Q: Which residue stands out at this site?

A: A phenylalanine on a strand of the target, a hydroxymyristoyl-ACP dehydratase from Burkholderiaceae. It offers a binder both an aromatic ring and backbone hydrogen bonds. Every structure and binding effect discussed here is computed, not measured.

Q: The target sequence is MMTVTGGARCVIRDTVDASHAAIPGHFPGHPVVPAVVLLERVSRAVAQSYAGAAITRIEHVKFVEVLRPGEPFEIVLSIDDDIVSFQCAKDAGSLFASGRLRAEVNAA

The starting design, a 92-residue minibinder, is SEFEENIEYAKEELRELLEFPLVRKSLKEQGITRIKVYEEDGKVVIAFERDPKKDGPPIYLFRLGLPFNSEEDKKKAIKELTELAEELLKEQ

The predicted pose of the binder on its target:
Amino acid sequence: MMTVTGGARCVIRDTVDASHAAIPGHFPGHPVVPAVVLLERVSRAVAQSYAGAAITRIEHVKFVEVLRPGEPFEIVLSIDDDIVSFQCAKDAGSLFASGRLRAEVNAA
Amino acid sequence: SEFEENIEYAKEELRELLEFPLVRKSLKEQGITRIKVYEEDGKVVIAFERDPKKDGPPIYLFRLGLPFNSEEDKKKAIKELTELAEELLKEQ
Repeated sequence: MMTVTGGARCVIRDTVDASHAAIPGHFPGHPVVPAVVLLERVSRAVAQSYAGAAITRIEHVKFVEVLRPGEPFEIVLSIDDDIVSFQCAKDAGSLFASGRLRAEVNAA
Repeated sequence: SEFEENIEYAKEELRELLEFPLVRKSLKEQGITRIKVYEEDGKVVIAFERDPKKDGPPIYLFRLGLPFNSEEDKKKAIKELTELAEELLKEQ
């Protein structure tokens, strides 16, 4: 299996189920996915895409739309050296989150 | 009320971000001493910012945009979230 490094682009499809433990209490009657849950999903995507990489620092993150439980979305990652860029988009194509992170391959 | 529900949601998001280990670590390592709350494009925005640099692009850790229904509600939300942000940063 070939590992791609430097400039590699990875796309991870995801959804946050309405039964997720963090959804209760997050806007009764109009459930939303909390920002920290999105950050956890991005972290998981990084580790899966770049062989054990762990996010060690947030450089920038922007949340511009609310994600609802059950909405499919994509996490698009790219990496250059230790900098990971991510974009999150719904199936309609509009970005709802984006950012730059630092990651370490050796982190455990 | 709808405002009371929205403002409690916004406060919870702010608290959760500040308690999240990766965010706390990033704030500490980068010397983030300021949370600004303002209106942009019809939304109330919470932005975690570094000390300003004189030359370079704007530097922020987070920008989180939140909806509120009226200009009066947005003004109230900005006031309340600013007060909470100041309180939470003192606890750091």

How do they meet?

A: The binder's first helix lies against target His26, Phe27 and residues 32 to 36, and its second against target residues 55 to 58. Between them, binder Phe20 covers target Val36, Leu39 and Glu40. The binder's third strand pairs with target Val61 and Phe63, that phenylalanine. Substitutions always refer to the binder, and each round is compared with the reference, the best design so far.

Q: Round 1 is Tyr9→Trp/Glu13→Gln/Glu16→Asp/Leu17→Tyr, all in the first helix. What happens?

A: Tyr9 contacts target His26, Phe27 and Val32, Glu13 bonds to target Ala35's backbone, Glu16 bonds to target His26, and Leu17 grazes the target. Predicted binding is reduced. Gln13 keeps its bond and Tyr17 reaches target Leu39, but both Trp9 and the shorter Asp16 lose target His26, which may explain the decline.

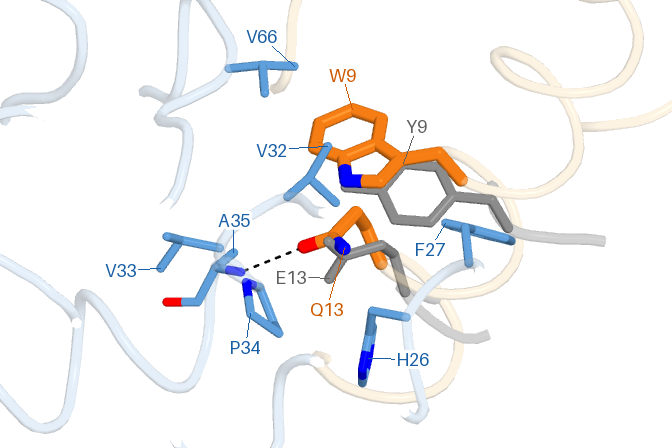
Tyr9→Trp/Glu13→Gln near target His26, Phe27 and Ala35, with old side chains gray, new ones orange and target residues blue. Each close-up shows one of several predicted models, with close polar atoms joined by dashes; the text follows the consensus of the predictions, so the two can differ.

Q: What about Leu22→Ile/Ser26→Ala/Gly65→Leu in round 2?

A: Leu22 rests against target Ile55, Thr56 and Ile58, while Ser26 and Gly65 bond to the backbones of target Ile58 and Phe63. This reduces predicted binding. Ile22 keeps its neighbours and Leu65 meets target residues 64 to 66, but alanine lacks serine's hydroxyl, and binder positions 63 and 65 both lose their strand pairing. The missing hydrogen bonds are the likely cost.

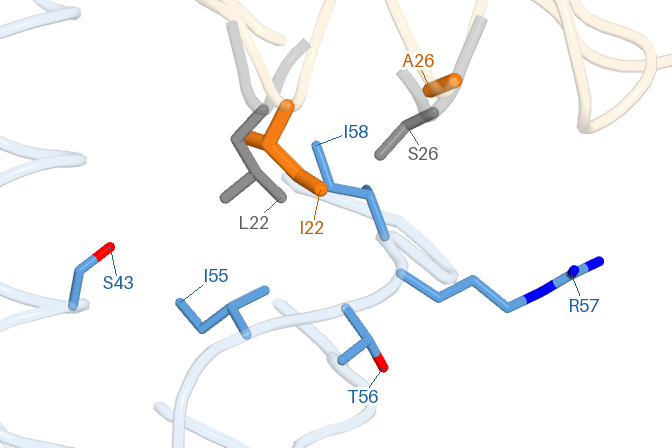
Leu22→Ile/Ser26→Ala beside target Ile55, Thr56 and Ile58.

Q: Round 3 tries Arg63→Glu/Gly65→Val. Both old residues pair with target Phe63, and Arg63 sits near the like-charged target Lys62. The result?

A: Predicted binding is essentially unchanged. Glu63 touches target Lys62 without a salt bridge, and Val65 touches target Val64. Both lose their backbone bonds, perhaps cancelling the relief from repulsion.

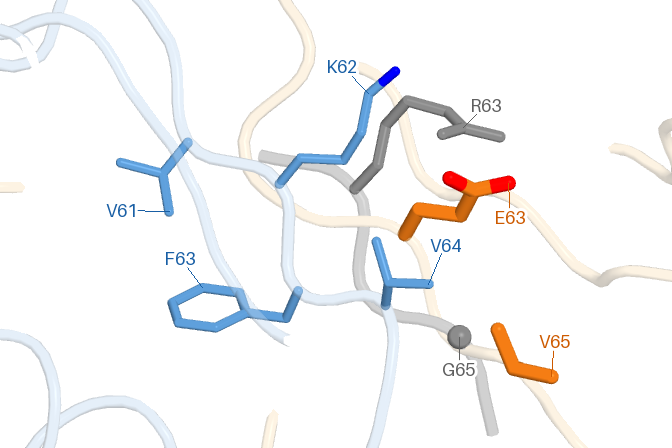
Arg63→Glu/Gly65→Val beside target Lys62, Phe63 and Val64.

Q: And round 4, Glu16→Leu/Phe62→Leu?

A: Glu16 bonds to target His26, and Phe62 nestles among target Ile58, Val61 and Phe63. The pair leaves predicted binding about unchanged. Leu16 trades the bond for nonpolar contact with target Pro34 and Val36, while Leu62 only brushes target Phe63. Neither original side chain seems indispensable.

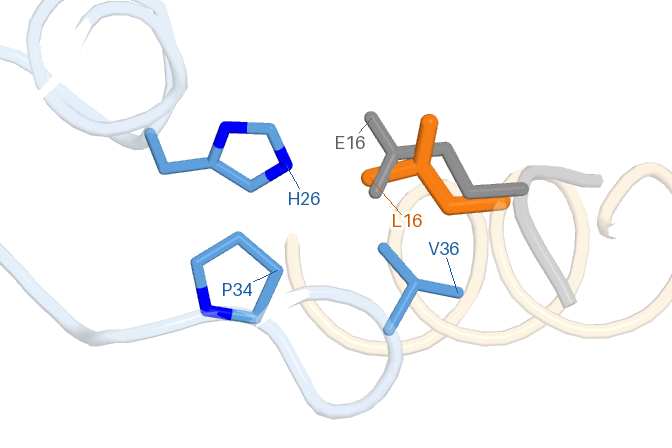
Glu16→Leu near target His26, Pro34 and Val36.

Q: How does round 5, Tyr9→Arg/Gln30→Met, fare?

A: Tyr9 lies on the target loop around Phe27, and Gln30 touches target Arg57 and bonds to target Ile58's backbone. Again predicted binding is roughly unchanged. Arg9 contacts target Phe27 and His30, and Met30 gives up the bond but spans target Arg57 and Glu59. These long side chains may replace what is lost.

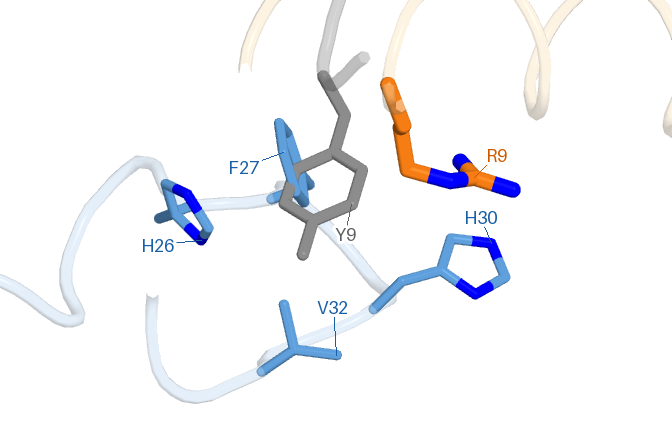
Tyr9→Arg near target His26, Phe27, His30 and Val32.

Q: Round 6 combines Tyr9→Leu/Glu16→Leu/Gly65→Val, at residues touching the target's Phe27 loop, His26 and Phe63 backbone, respectively. What follows?

A: Predicted binding stays level. Leu9 keeps the tyrosine's partners, suggesting that a ring is unnecessary there. Leu16 and Val65 again exchange hydrogen bonds for nonpolar contact.

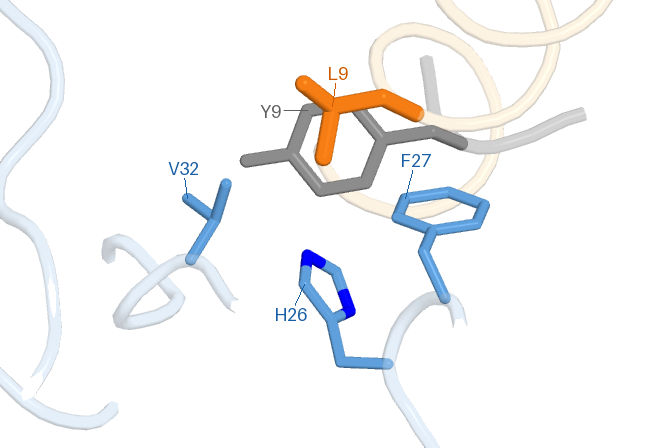
Tyr9→Leu against target His26, Phe27 and Val32.

Q: What does Phe62→Leu/Arg63→Glu do in round 7?

A: It replaces the ring among the target's nonpolar strand residues and the positive charge near target Lys62. Predicted binding is improved, and this becomes the reference. Leu62 contacts target Phe63, while Glu63 forms a salt bridge with target Lys62 and retains its backbone pairing. Attraction with the pairing intact plausibly helps, though each substitution appeared earlier in a round without gain.

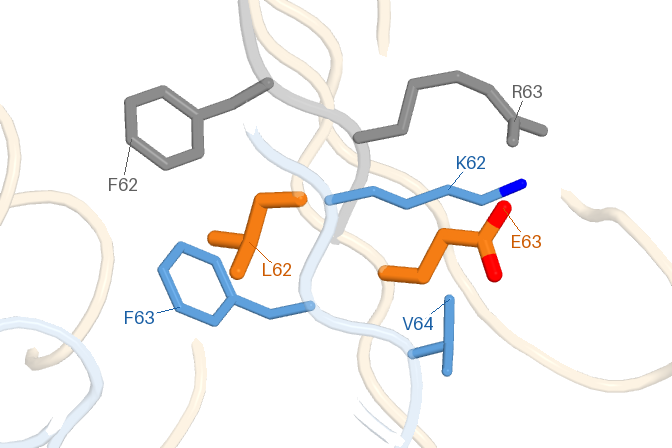
Phe62→Leu/Arg63→Glu near target Lys62 and Phe63, with the old binder laid onto the new pose.

Q: Round 8 brings Glu13→Leu/Leu22→Asn/Leu61→Glu. What comes of it?

A: Glu13 bonds to target Ala35, Leu22 covers target residues 55 to 58, and Leu61 pairs with target Val61. Predicted binding is sharply reduced, and the binder cannot be placed reliably. With no contacts to read, losing a polar anchor and a nonpolar one together is only a possible cause.

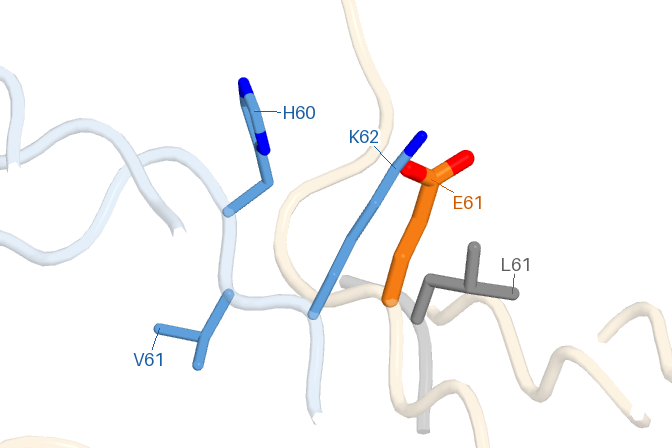
Leu61→Glu near target His60, Val61 and Lys62.

Q: In round 9, Leu22→Ala/Gln30→Gly/Glu63→Asp shortens side chains that touch target residues 55 to 58 and Lys62. How does it do?

A: There is a large reduction in predicted binding. Ala22 reaches only target Ile58, Gly30 loses the bond to that residue, and Asp63 loses the salt bridge. Several first-helix contacts disappear too, so the whole interface probably loosens.

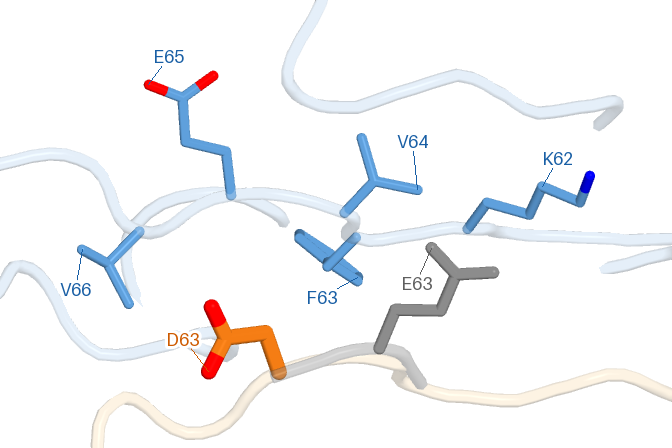
Glu63→Asp near target Lys62 and Phe63.

Q: And Glu12→Thr/Glu29→Ala, round 10?

A: Glu12 leans on target Phe27, and Glu29 forms a salt bridge with target Arg57. Predicted binding is about unchanged. Thr12 keeps the ring contact, while Ala29 lets go of the target. The bridge apparently contributes little, as is common for exposed ion pairs.

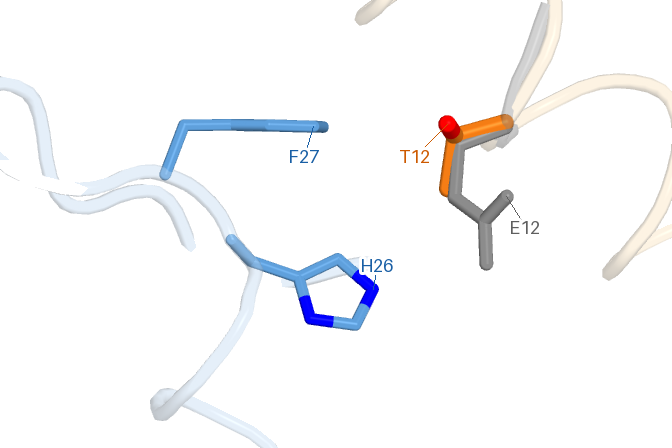
Glu12→Thr beside target His26 and Phe27.

Q: Round 11 is Lys25→Ala/Leu61→Phe, where the old residues bond to the backbones of target Thr56 and Val61. What is the effect?

A: Predicted binding holds steady. Ala25 loses its contact, while Phe61 keeps the pairing and adds contact with target Ile58. The changes may offset each other, or both may matter little.

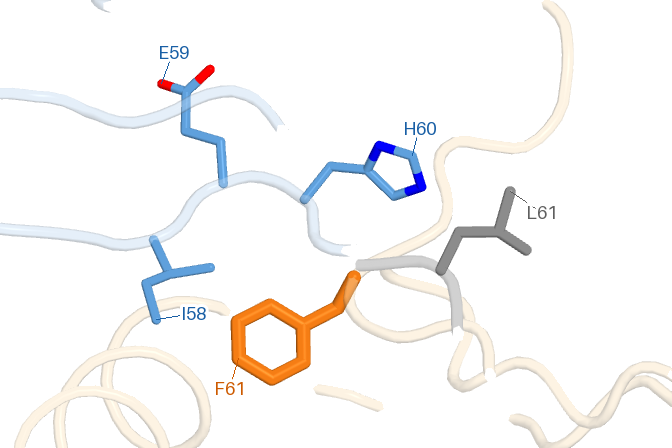
Leu61→Phe near target Ile58, Glu59 and His60, with the old binder laid onto the new pose.

Q: What of round 12, Glu13→Asn/Leu17→Pro/Glu29→Arg?

A: Glu13 and Leu17 sit against target residues 34 to 36, and Glu29 bridges to target Arg57. Predicted binding is greatly reduced, with no trustworthy arrangement of the complex. Proline could break the first helix, asparagine may fall short of target Ala35, and Arg29 could repel target Arg57. Their effects cannot be separated.

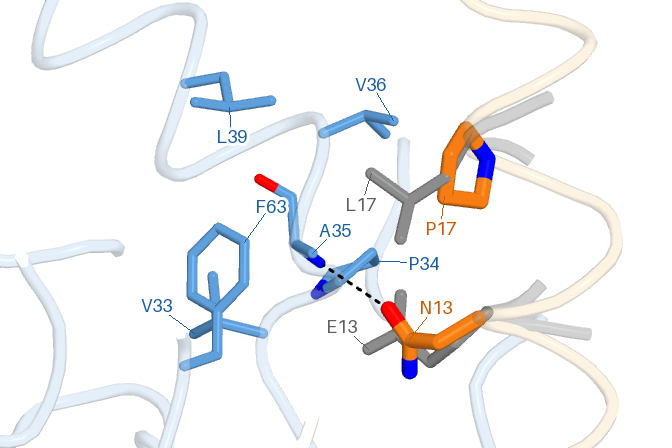
Glu13→Asn/Leu17→Pro near target Pro34, Ala35 and Val36.

Q: Round 13 makes Glu12→Thr/Leu64→Met/Gly65→Val. How does it compare?

A: In the reference, Glu12 touches target Phe27, Leu64 skims target Phe63, and Gly65 has no lasting contact. The trio improves predicted binding and is carried forward. Thr12 keeps its contact, Met64 settles against target Phe63, and Val65 bonds to that residue's backbone while touching target Val64. Flexible methionine and strand-favoring valine plausibly tighten the fit, though neither is tested alone.

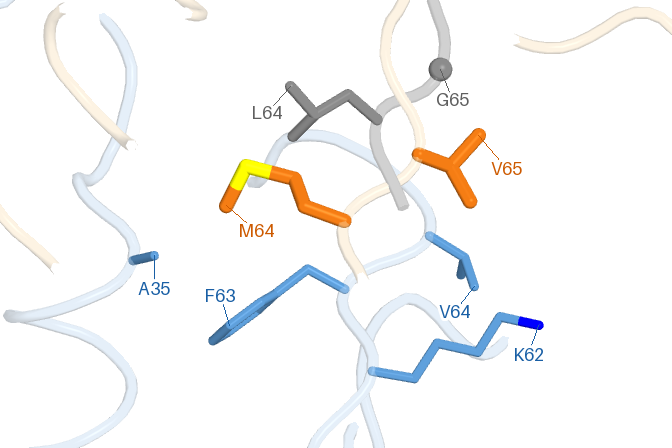
Leu64→Met/Gly65→Val near target Phe63 and Val64, with the old binder laid onto the new pose.

Q: Round 14 has Glu5→Arg/Leu27→Ile/Glu29→Ala/Leu61→Ile. What happens?

A: Glu5 and Leu27 stay clear of the target, Glu29 bridges to target Arg57, and Leu61 touches target Ile58 and pairs with target Val61. Predicted binding is improved, giving a new reference. Arg5 reaches target His30, Ile27 remains out of contact, Ala29 loses the bridge, and Ile61 keeps only the pairing. Contacts are mostly lost, so they do not explain the gain well.

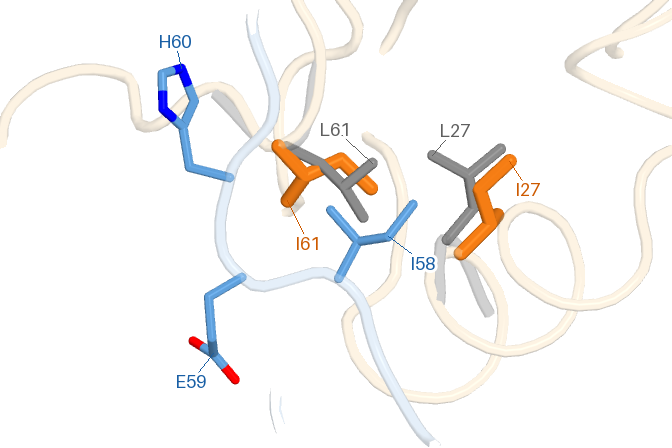
Leu27→Ile/Leu61→Ile with target Ile58, Glu59 and His60.

Q: How about Glu16→Asn/Leu17→Gln/Leu22→Arg/Glu63→Lys in round 15?

A: Glu16 bonds to target His26, Leu17 touches target Val36, Leu22 covers target residues 55 to 58, and Glu63 now bonds to target His60 beside Lys62. Predicted binding is reduced by a wide margin. Asn16 and Gln17 make only faint contact, Arg22 leaves the leucine's patch, and Lys63 puts a positive charge by target Lys62. Lost nonpolar contact and repulsion probably add up.

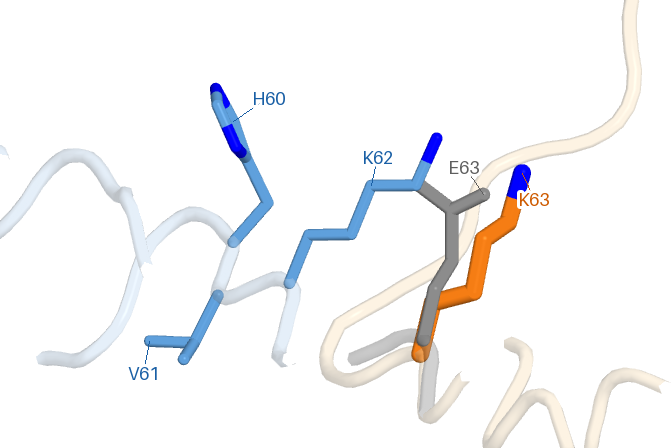
Glu63→Lys near target His60, Val61 and Lys62.

Q: Round 16 is Glu13→Tyr/Gln30→Trp/Leu62→Ala. Glu13 and Gln30 bond to the target backbone, and Leu62 touches target Val61 and Phe63. The outcome?

A: A steep reduction in predicted binding. Trp30 keeps its bond, but Tyr13 loses the one to target Ala35 and reaches target Phe63. Both Ala62 and binder Met64 lose contact with that ring, suggesting that the fit around it is disrupted.

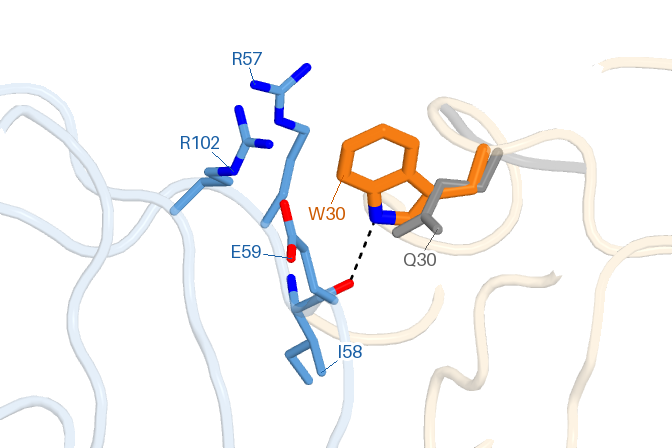
Gln30→Trp near target Arg57, Ile58 and Glu59.

Q: And round 17, Tyr60→His/Glu63→Ile?

A: Tyr60, in a loop, grazes target Glu59 and His60, while Glu63 bonds to target His60 and pairs with the target strand. Predicted binding is practically unchanged. Binder His60 gains a backbone bond to target His60, and Ile63 keeps the pairing while touching target His60 and Lys62. A negative charge therefore seems optional at binder position 63.

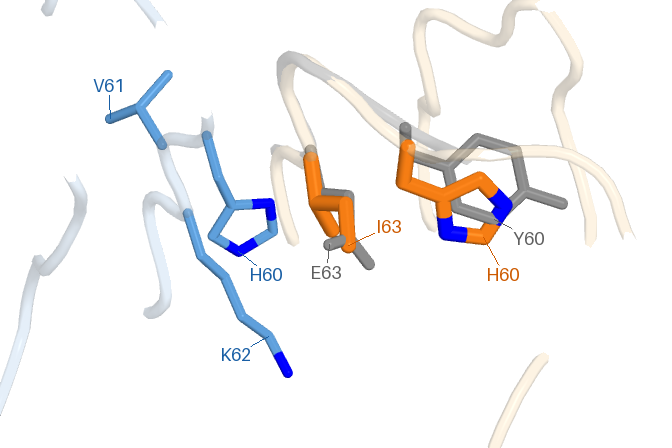
Tyr60→His/Glu63→Ile near target His60, Val61 and Lys62.

Q: What does round 18, Glu8→Met/Glu13→Phe/Leu22→Phe/Tyr60→Gln, give?

A: Glu8 touches target Phe27, Glu13 bonds to target Ala35, Leu22 covers target residues 55 to 58, and Tyr60 is peripheral. Predicted binding is strongly reduced. Met8 and Gln60 keep similar contacts, but Phe13 cannot make the bond, and Phe22 loses target Thr56 and Arg57. The two rings are the likeliest causes.

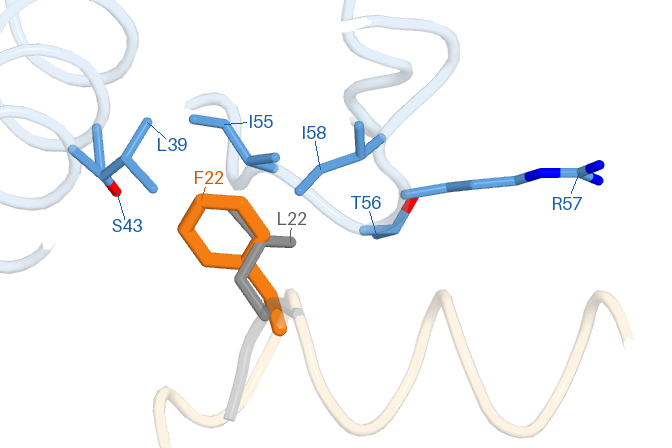
Leu22→Phe near target Ile55, Thr56, Arg57 and Ile58.

Q: Which design is best overall?

A: The one from round 14, which also carries the substitutions from rounds 7 and 13. Its predicted binding is greatly improved over the start, and its interface is modelled with confidence.

Its sequence is SEFERNIEYAKTELRELLEFPLVRKSIKAQGITRIKVYEEDGKVVIAFERDPKKDGPPIYILEMVLPFNSEEDKKKAIKELTELAEELLKEQ

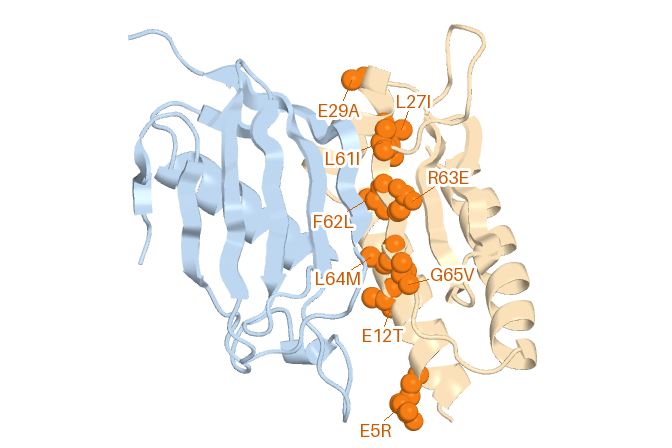
The final complex, with the target pale blue, the binder pale orange and side chains that differ from the start as orange spheres.

Q: So what does this target want from a binder?

A: The predictions favor a strand at binder positions 61 to 65 that keeps its backbone pairing with target Val61 and Phe63. Leu62 and Met64 supply nonpolar contact with target Phe63, and Val65 with target Val64. Beside target Lys62, binder position 63 suits glutamate or isoleucine.

In the helices, they favor keeping Glu13 bonded to target Ala35, Leu17 against target Val36, and Leu22 across target residues 55 to 58. Every round altering one of these reduces predicted binding, though always alongside other substitutions. Ser26 and Gln30 add bonds to target Ile58's backbone, and Phe20, never varied, covers the nearby target helix. Binder positions 9, 12, 25 and 29 appear more forgiving, and leucine is tolerated at 16.

The predictions argue against rings at binder position 13, proline in the first helix, polar or tiny side chains at 22, alanine at 62, and a positive charge facing target Lys62.